The starting design was a 93-residue minibinder that laid its second and third helices against a mostly helical surface of its target, a co-chaperone DjlA N-terminal domain-containing protein from Hyphomicrobiales.

Target sequence: MLEQIRAFLSNLQGDNQRSGPDASDPDVAAVALFYHVIGADGVVDEAEAEALKTMIAEEYADSGNSAKVLLEAGEAADRESVDLYSFTSVLNRSLDPEAKVHFIELLWRLAYADGHRHELEDHVVWRISDLMGVSSRDRVLARQRALKDAGIHGGEHESDGV

Starting design: SLRELLLRAARAIIEARDRTDNPEAKLSYARAEYDLREEAEVISPESSPEAFKQVYEVLLSELRDVRDDPAATPELRRESERFIAIAERERNQ

Predicted complex (target, then binder):
Amino acid sequence: MLEQIRAFLSNLQGDNQRSGPDASDPDVAAVALFYHVIGADGVVDEAEAEALKTMIAEEYADSGNSAKVLLEAGEAADRESVDLYSFTSVLNRSLDPEAKVHFIELLWRLAYADGHRHELEDHVVWRISDLMGVSSRDRVLARQRALKDAGIHGGEHESDGV
Amino acid sequence: SLRELLLRAARAIIEARDRTDNPEAKLSYARAEYDLREEAEVISPESSPEAFKQVYEVLLSELRDVRDDPAATPELRRESERFIAIAERERNQ
């Protein structure tokens, strides 16, 4: 609704400034942060890339932009950015506290999509959480939920091998 | 008190961060220390029983991560285990 009004006004501009989705759109900023996490060590795992596509299709289905458009715009925004603050500032203005925690949990789920912990991705999610004002408590508890869902619960022997 | 336990654990972790040459360990220890200090700033005797339970969970989660870090020195591992034991006892009281 607010997003729909913004999109309508962007179309009224009618020029080639590319008033389509950019990082001022909260959905694009969110996808840019997803890309930043999975690219933190310079290598995007195939499982993480597929998880991102699935996540956008499921979590951003009601966006004013298709998943393909969001993925392309978010990737471009992440590639062009020099810091995370611009993206987290957009989300801070658009998300209520519960939505911020949910977003942090999505970041953790993405980081652990291949079933492994990656220290650089852990650090990036921590920094994003800090910039968004998500408490350490909420971030740690969300991380524990994501680890459990991914089967990384101290499980070097993979006790759930069934 | 829980605040004092958080601060003592945070101190041990930041001292280990300063001594290690492993850059990934430095990052993880700095994060753990920050998280524990943040909870120490917030927790008080007037906090709800639910808040106390959650803060013990944060403390235990961070201590277990440090204990299980492959880069952890035997000394840090022993200190983390001591703090874990204290935290588990206090949580169960």
């Amino acid at each position: 609704m607010l997003e729909q009004i913004r999109a309508f006004l962007s179309n009224l501009q009618g020029d080639n400034q590319r008033s389509g989705p950019d990082a001022s759109d909260p959905d694009v900023a969110a996808v840019a942060l997803f890309y930043h996490v999975i690219g933190a060590d310079g290598v995007v795992d195939e499982a993480e890339a597929e998880a991102l596509k699935t996540m956008i299709a499921e979590e951003y289905a009601d966006s004013g932009n298709s998943a393909k458009v969001l993925l392309e715009a978010g990737e471009a925004a992440d590639r062009e950015s020099v810091d995370l603050y611009s993206f987290t500032s957009v989300l801070n203005r658009s998300l209520d506290p519960e939505a911020k925690v949910h977003f942090i949990e999505l970041l953790w789920r993405l980081a652990y999509a291949d079933g492994h912990r990656h220290e650089l991705e852990d650090h990036v999610v921590w920094r994003i959480s800090d910039l968004m004002g998500v408490s350490s408590r909420d971030r740690v508890l969300a991380r524990q939920r994501a680890l459990k869902d991914a089967g990384i619960h101290g499980g070097e022997h993979e006790s759930d091998g069934v | 008190s829980l605040r004092e336990l958080l601060l003592r654990a945070a101190r041990a972790i930041i001292e280990a961060r300063d001594r290690t040459d492993n850059p990934e360990a430095k990052l993880s220890y700095a994060r753990a220390e920050y998280d524990l200090r943040e909870e120490a700033e917030v927790i008080s005797p007037e906090s709800s029983p639910e808040a106390f339970k959650q803060v013990y969970e944060v403390l235990l989660s961070e201590l277990r991560d440090v204990r299980d870090d492959p880069a952890a020195t035997p000394e840090l591992r022993r200190e983390s285990e001591r703090f874990i034991a204290i935290a588990e006892r206090e949580r169960n009281q």

Binder helix 2 ran from the target's E119 past H123 and W126 to S136, R137 and R139. Helix 3 covered the target's R137, V140 and L141 and reached Q144, R143 and R117. All structures and outcomes here were computed, and none was tested by experiment. Each round was compared with the baseline, the best design up to that point.

The first round made the changes E38H/V55A. E38, on helix 2, had hydrogen-bonded to the target's S136, while V55, on helix 3, only grazed its R137. For predicted binding, the pair was very harmful. The variant had no reliable docked position. Losing the serine bond may have contributed, but the changes were not separated.

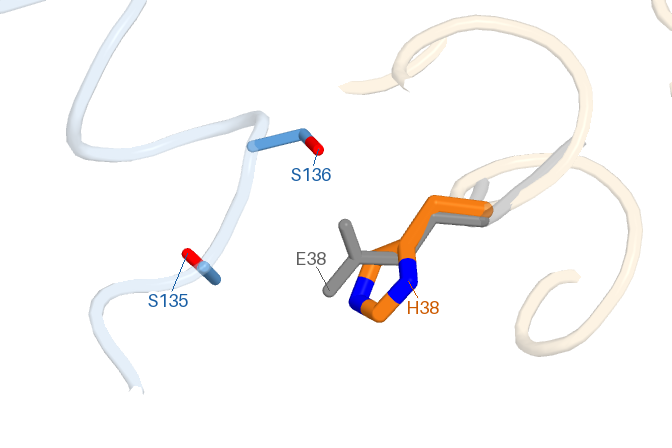
E38H is overlaid on the baseline pose near target S135 and S136, with the old side chain gray, the new one orange and target residues blue. Dashes in these pictures mark polar contacts in a single prediction; the text follows the consensus of the predictions, so the two can differ.

E39L replaced a helix 2 glutamate that lay against the target's R137, paired with its charge and hydrogen-bonded to its backbone. The variant was predicted to be a far worse binder than the baseline. It could not be placed with confidence, plausibly because leucine can make neither polar interaction.

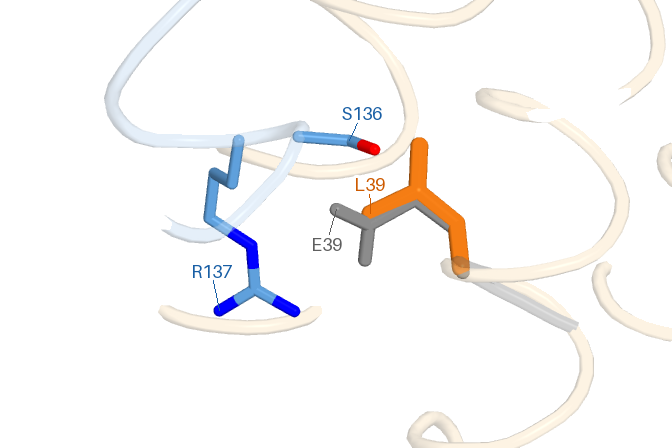
E39L is overlaid on the baseline pose near target S136 and R137.

R31Y/D35Q also altered helix 2. R31 had formed a salt bridge with the target's E119 and rested on H123 and W126, while D35 had bonded to the target's S136 and R139. Following these changes, the design was expected to bind much less tightly. No dependable pose emerged, and the loss of either charge could have been responsible.

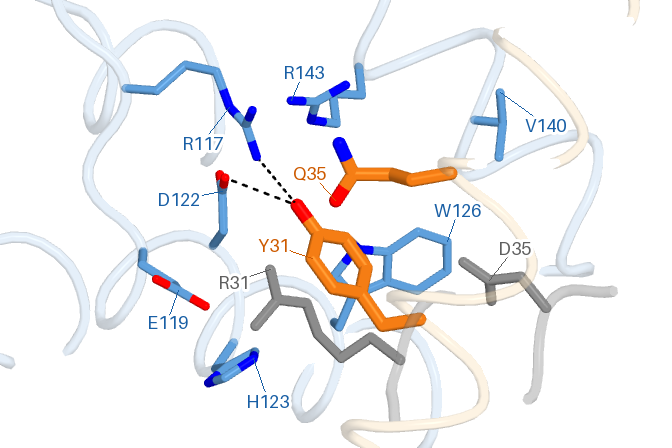
R31Y/D35Q is shown with target residues including E119, H123 and W126.

R31F changed that same arginine alone. In the prediction, it was severely harmful to binding. With the placement uncertain, the cause could have been the missing salt bridge or a rigid ring fitting poorly where a flexible chain had lain.

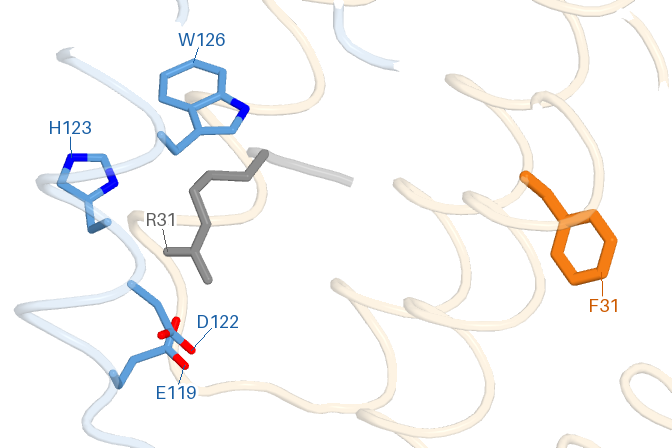
R31F is overlaid on the baseline pose near target E119, D122, H123 and W126.

Q54R replaced a helix 3 glutamine that leaned on the target's R137 and L141. The variant was modelled as a much poorer binder. Its position was unresolved, though a larger, positive side chain might have crowded or repelled the target's arginine.

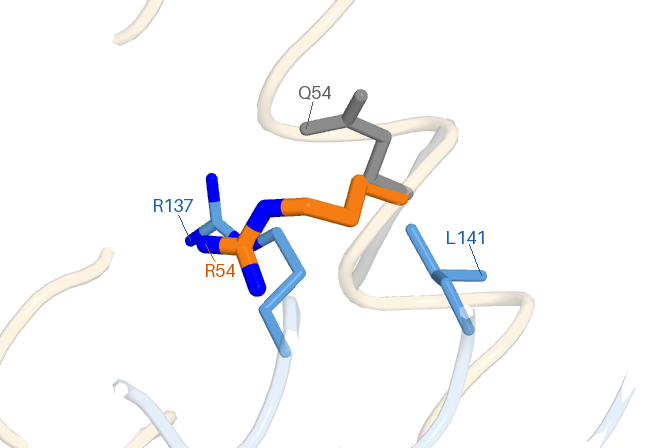
Q54R is overlaid on the baseline pose near target R137 and L141.

L27V/Y34F trimmed helix 2, where L27 had brushed the target's H123 and Y34 had rested against its W126. After these changes, predicted binding was far weaker. There was no trustworthy complex to show which truncation mattered.

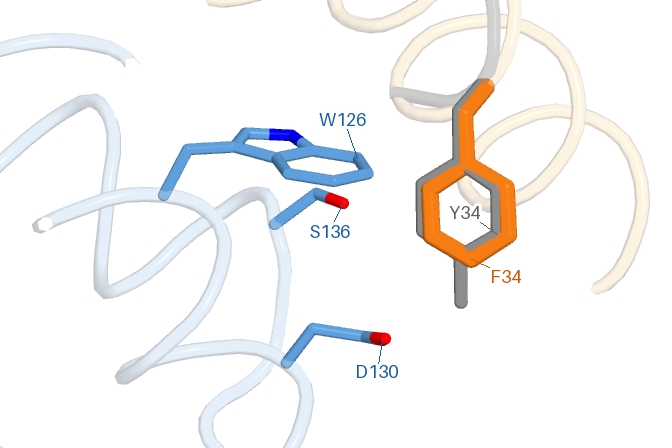
Y34F is overlaid on the baseline pose near target W126, D130 and S136.

E24D/R31M shortened E24, which sat on helix 2 against the target's E119, and replaced the arginine paired with that same glutamate. For computed binding, the combination was very damaging. The docking was uncertain, but the binder had kept an acid near the target's E119 while losing a positive charge that may have offset it.

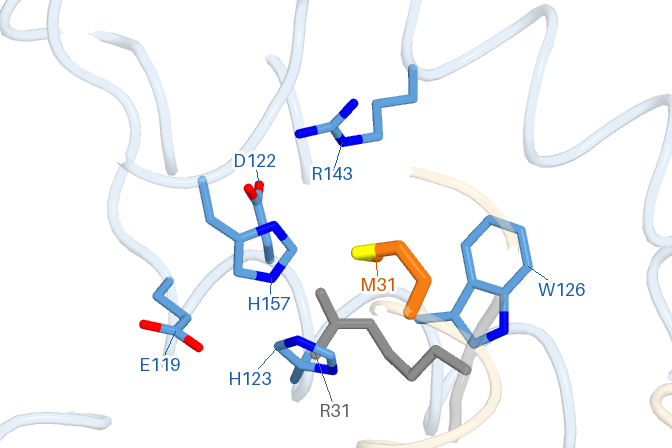
R31M is shown with target residues including E119, H123 and W126.

E24M put methionine in place of the glutamate touching the target's E119. This variant was predicted to be a far better binder and became the baseline. M24 still met the target's E119 and also reached L120. The change probably relieved repulsion between acids while adding hydrophobic contact.

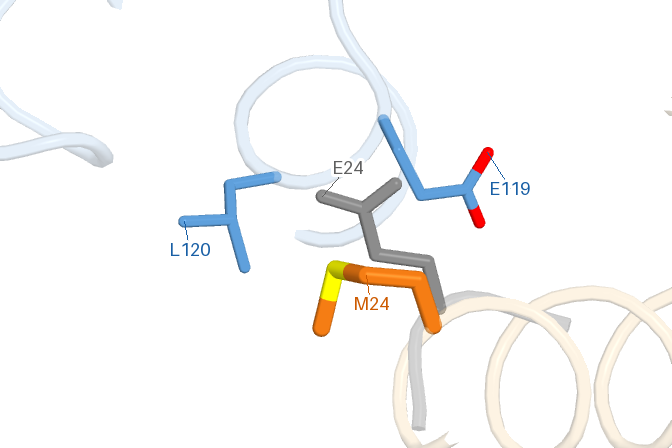
E24M is shown with target E119 and L120.

With M24 in place, R31M again removed the arginine that spanned the target's E119, H123 and W126. Following this change, the design was expected to bind less tightly. M31 kept only the contact with W126, and the binder's loop residue D69 now lay close to the target's E119. A salt bridge had apparently given way to repulsion.

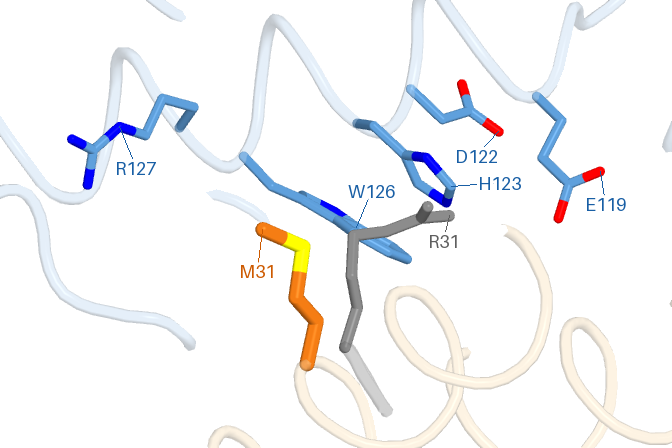
R31M is shown with target E119, D122, H123, W126 and R127.

R31M/D69H combined that arginine replacement with a change at D69, which had no stable target contact in the baseline. For predicted binding, the pair was beneficial, and both changes joined M24 in the baseline. M31 lay against the target's H123 and W126, and H69 touched and hydrogen-bonded to its E119. The binder's S28 also bonded to E119, and its E62 formed a salt bridge with the target's R143. Comparison with the previous round credited D69H, at least alongside M31, probably because it replaced a repelling acid with a hydrogen-bond partner.

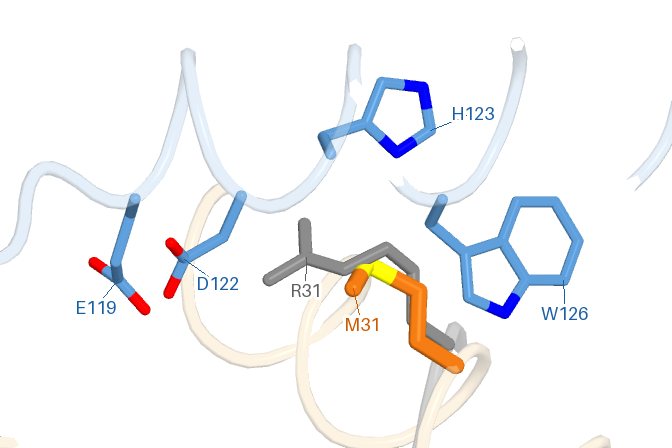
R31M is shown with target E119, D122, H123 and W126.

Y34F, now alone, took the hydroxyl off the tyrosine beside the target's W126. The variant was computed to be a far worse binder than the baseline. It had no convincing pose. The hydroxyl seemed to matter, although the tyrosine's packing contact did not explain why.

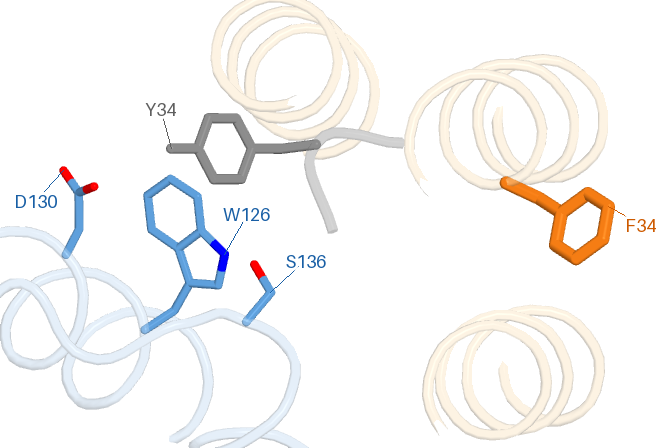
Y34F is overlaid on the baseline pose near target W126, D130 and S136.

E38D/D65G altered both helices. E38 had hydrogen-bonded to the side chain and backbone of the target's S136, and D65, on helix 3, had paired with its R117 and R143. After these changes, modelled binding was weaker. D38 still bonded to S136 but lost the backbone bond, and G65 made no lasting contact. The shorter reach, the lost salt bridges or glycine's tendency to loosen helices could each have contributed.

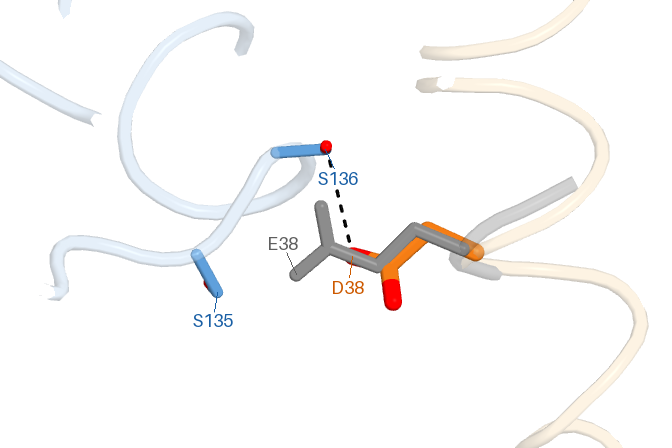
E38D is shown with target S135 and S136.

V42L enlarged a helix 2 residue that only skimmed the target's R137. For predicted binding, it was essentially inconsequential and was not kept. L42 had no persistent target contact, suggesting a position at the margin of the interface.

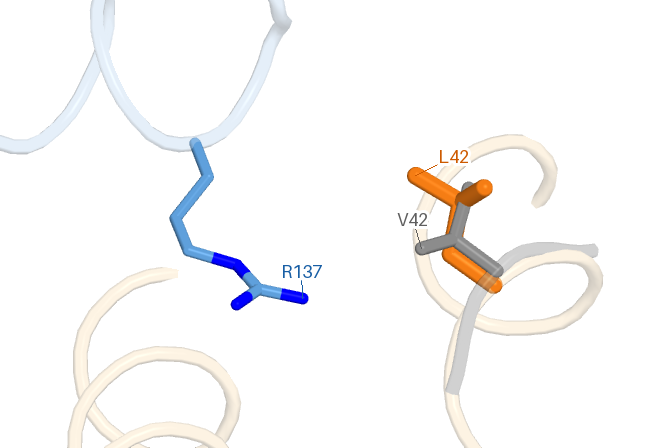
V42L is shown with target R137.

V55F enlarged the helix 3 valine at the edge of the target's R137. The variant was modelled as about as good a binder as the baseline, which was retained. F55 settled against R137 and the binder's E57 met the target's L141, but its E39 lost the hydrogen bond to the R137 backbone. Gains and losses may have cancelled.

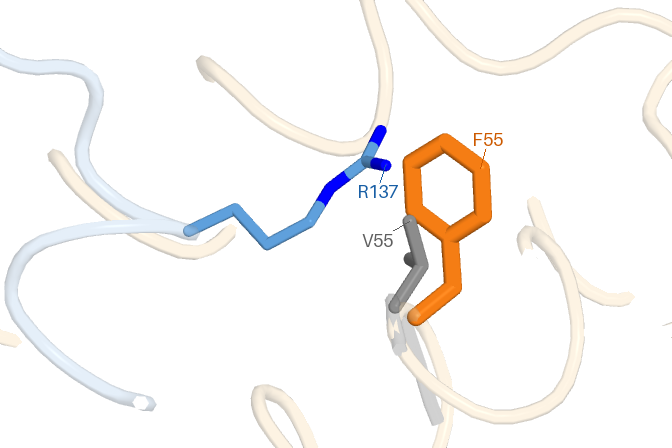
V55F is shown with target R137.

S61T/H69Y changed a helix 3 serine that hydrogen-bonded to the target's R143 and Q144, along with the histidine bonded to its E119. Following these changes, the design was predicted to bind far less tightly. Y69 preserved the histidine's contacts, whereas T61 lost the serine's bonds and touched the target's V140 instead. This pointed toward S61T, although a cost from the bulkier tyrosine could not be excluded.

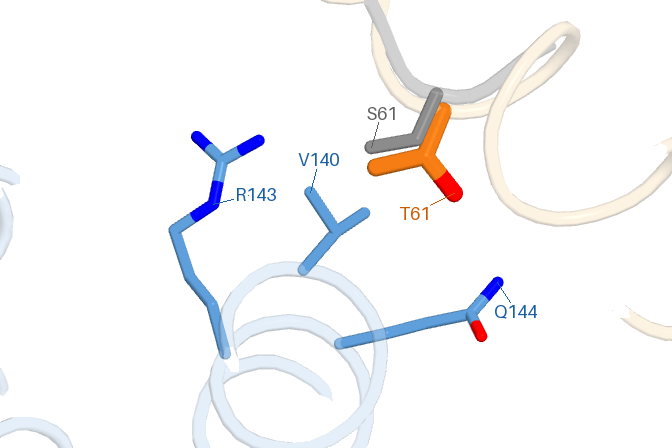
S61T is shown with target V140, R143 and Q144.

Q54Y put an aromatic ring in place of the glutamine lying against the target's R137 and L141. For computed binding, it was highly detrimental. Y54 kept those contacts and the binder's E57 reached L141, but its E39 lost the bond to the R137 backbone. V55F had shown the same exchange without penalty, so these contacts did not explain the drop. As with Q54R, extra bulk may have fitted poorly.

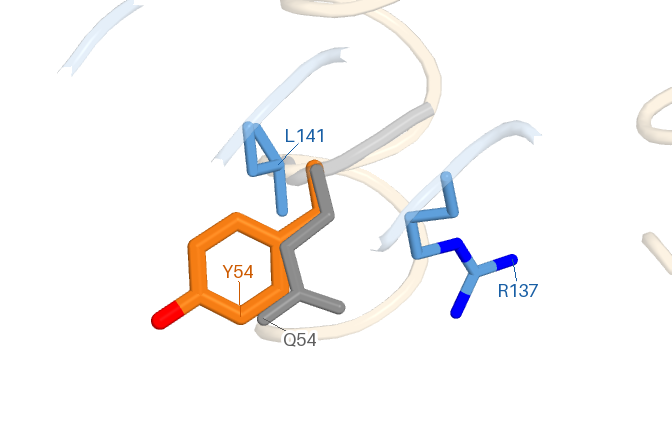
Q54Y is shown with target R137 and L141.

The best design overall carried E24M/R31M/D69H. It had a confidently modelled interface and was predicted to bind far better than the start.

Final design: SLRELLLRAARAIIEARDRTDNPMAKLSYAMAEYDLREEAEVISPESSPEAFKQVYEVLLSELRDVRDHPAATPELRRESERFIAIAERERNQ

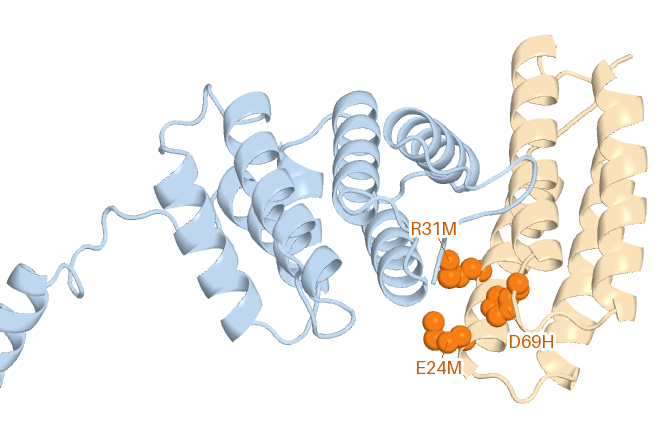
The final complex is shown with the target pale blue, the binder pale orange and the side chains that differ from the start as orange spheres.

Taken together, the predictions favored a binder without acids facing the target's E119: methionine at position 24, which also reached the target's L120, and hydrogen-bond partners at 28 and 69. Over the target's H123 and W126, they favored tyrosine at binder position 34 and a flexible chain at 31, either arginine or, when accompanied by H69, methionine. Phenylalanine fared badly at both positions.

The rest of the site, rich in arginine, called for acids. The binder's D35, E38 and E39 held the target's S136, R137 and R139, while its E62 and D65 together engaged the target's R143 and R117. Nearby, the favored binder kept glutamine at 54, a small hydrophobic valine at 58 against the target's V140, and a hydrogen-bonding serine at 61. Larger side chains at 42 and 55 brought no predicted gain. The predictions argued against enlarging Q54 or making E39 hydrophobic and, less certainly because those changes came in pairs, against disturbing D35, E38, S61 or D65.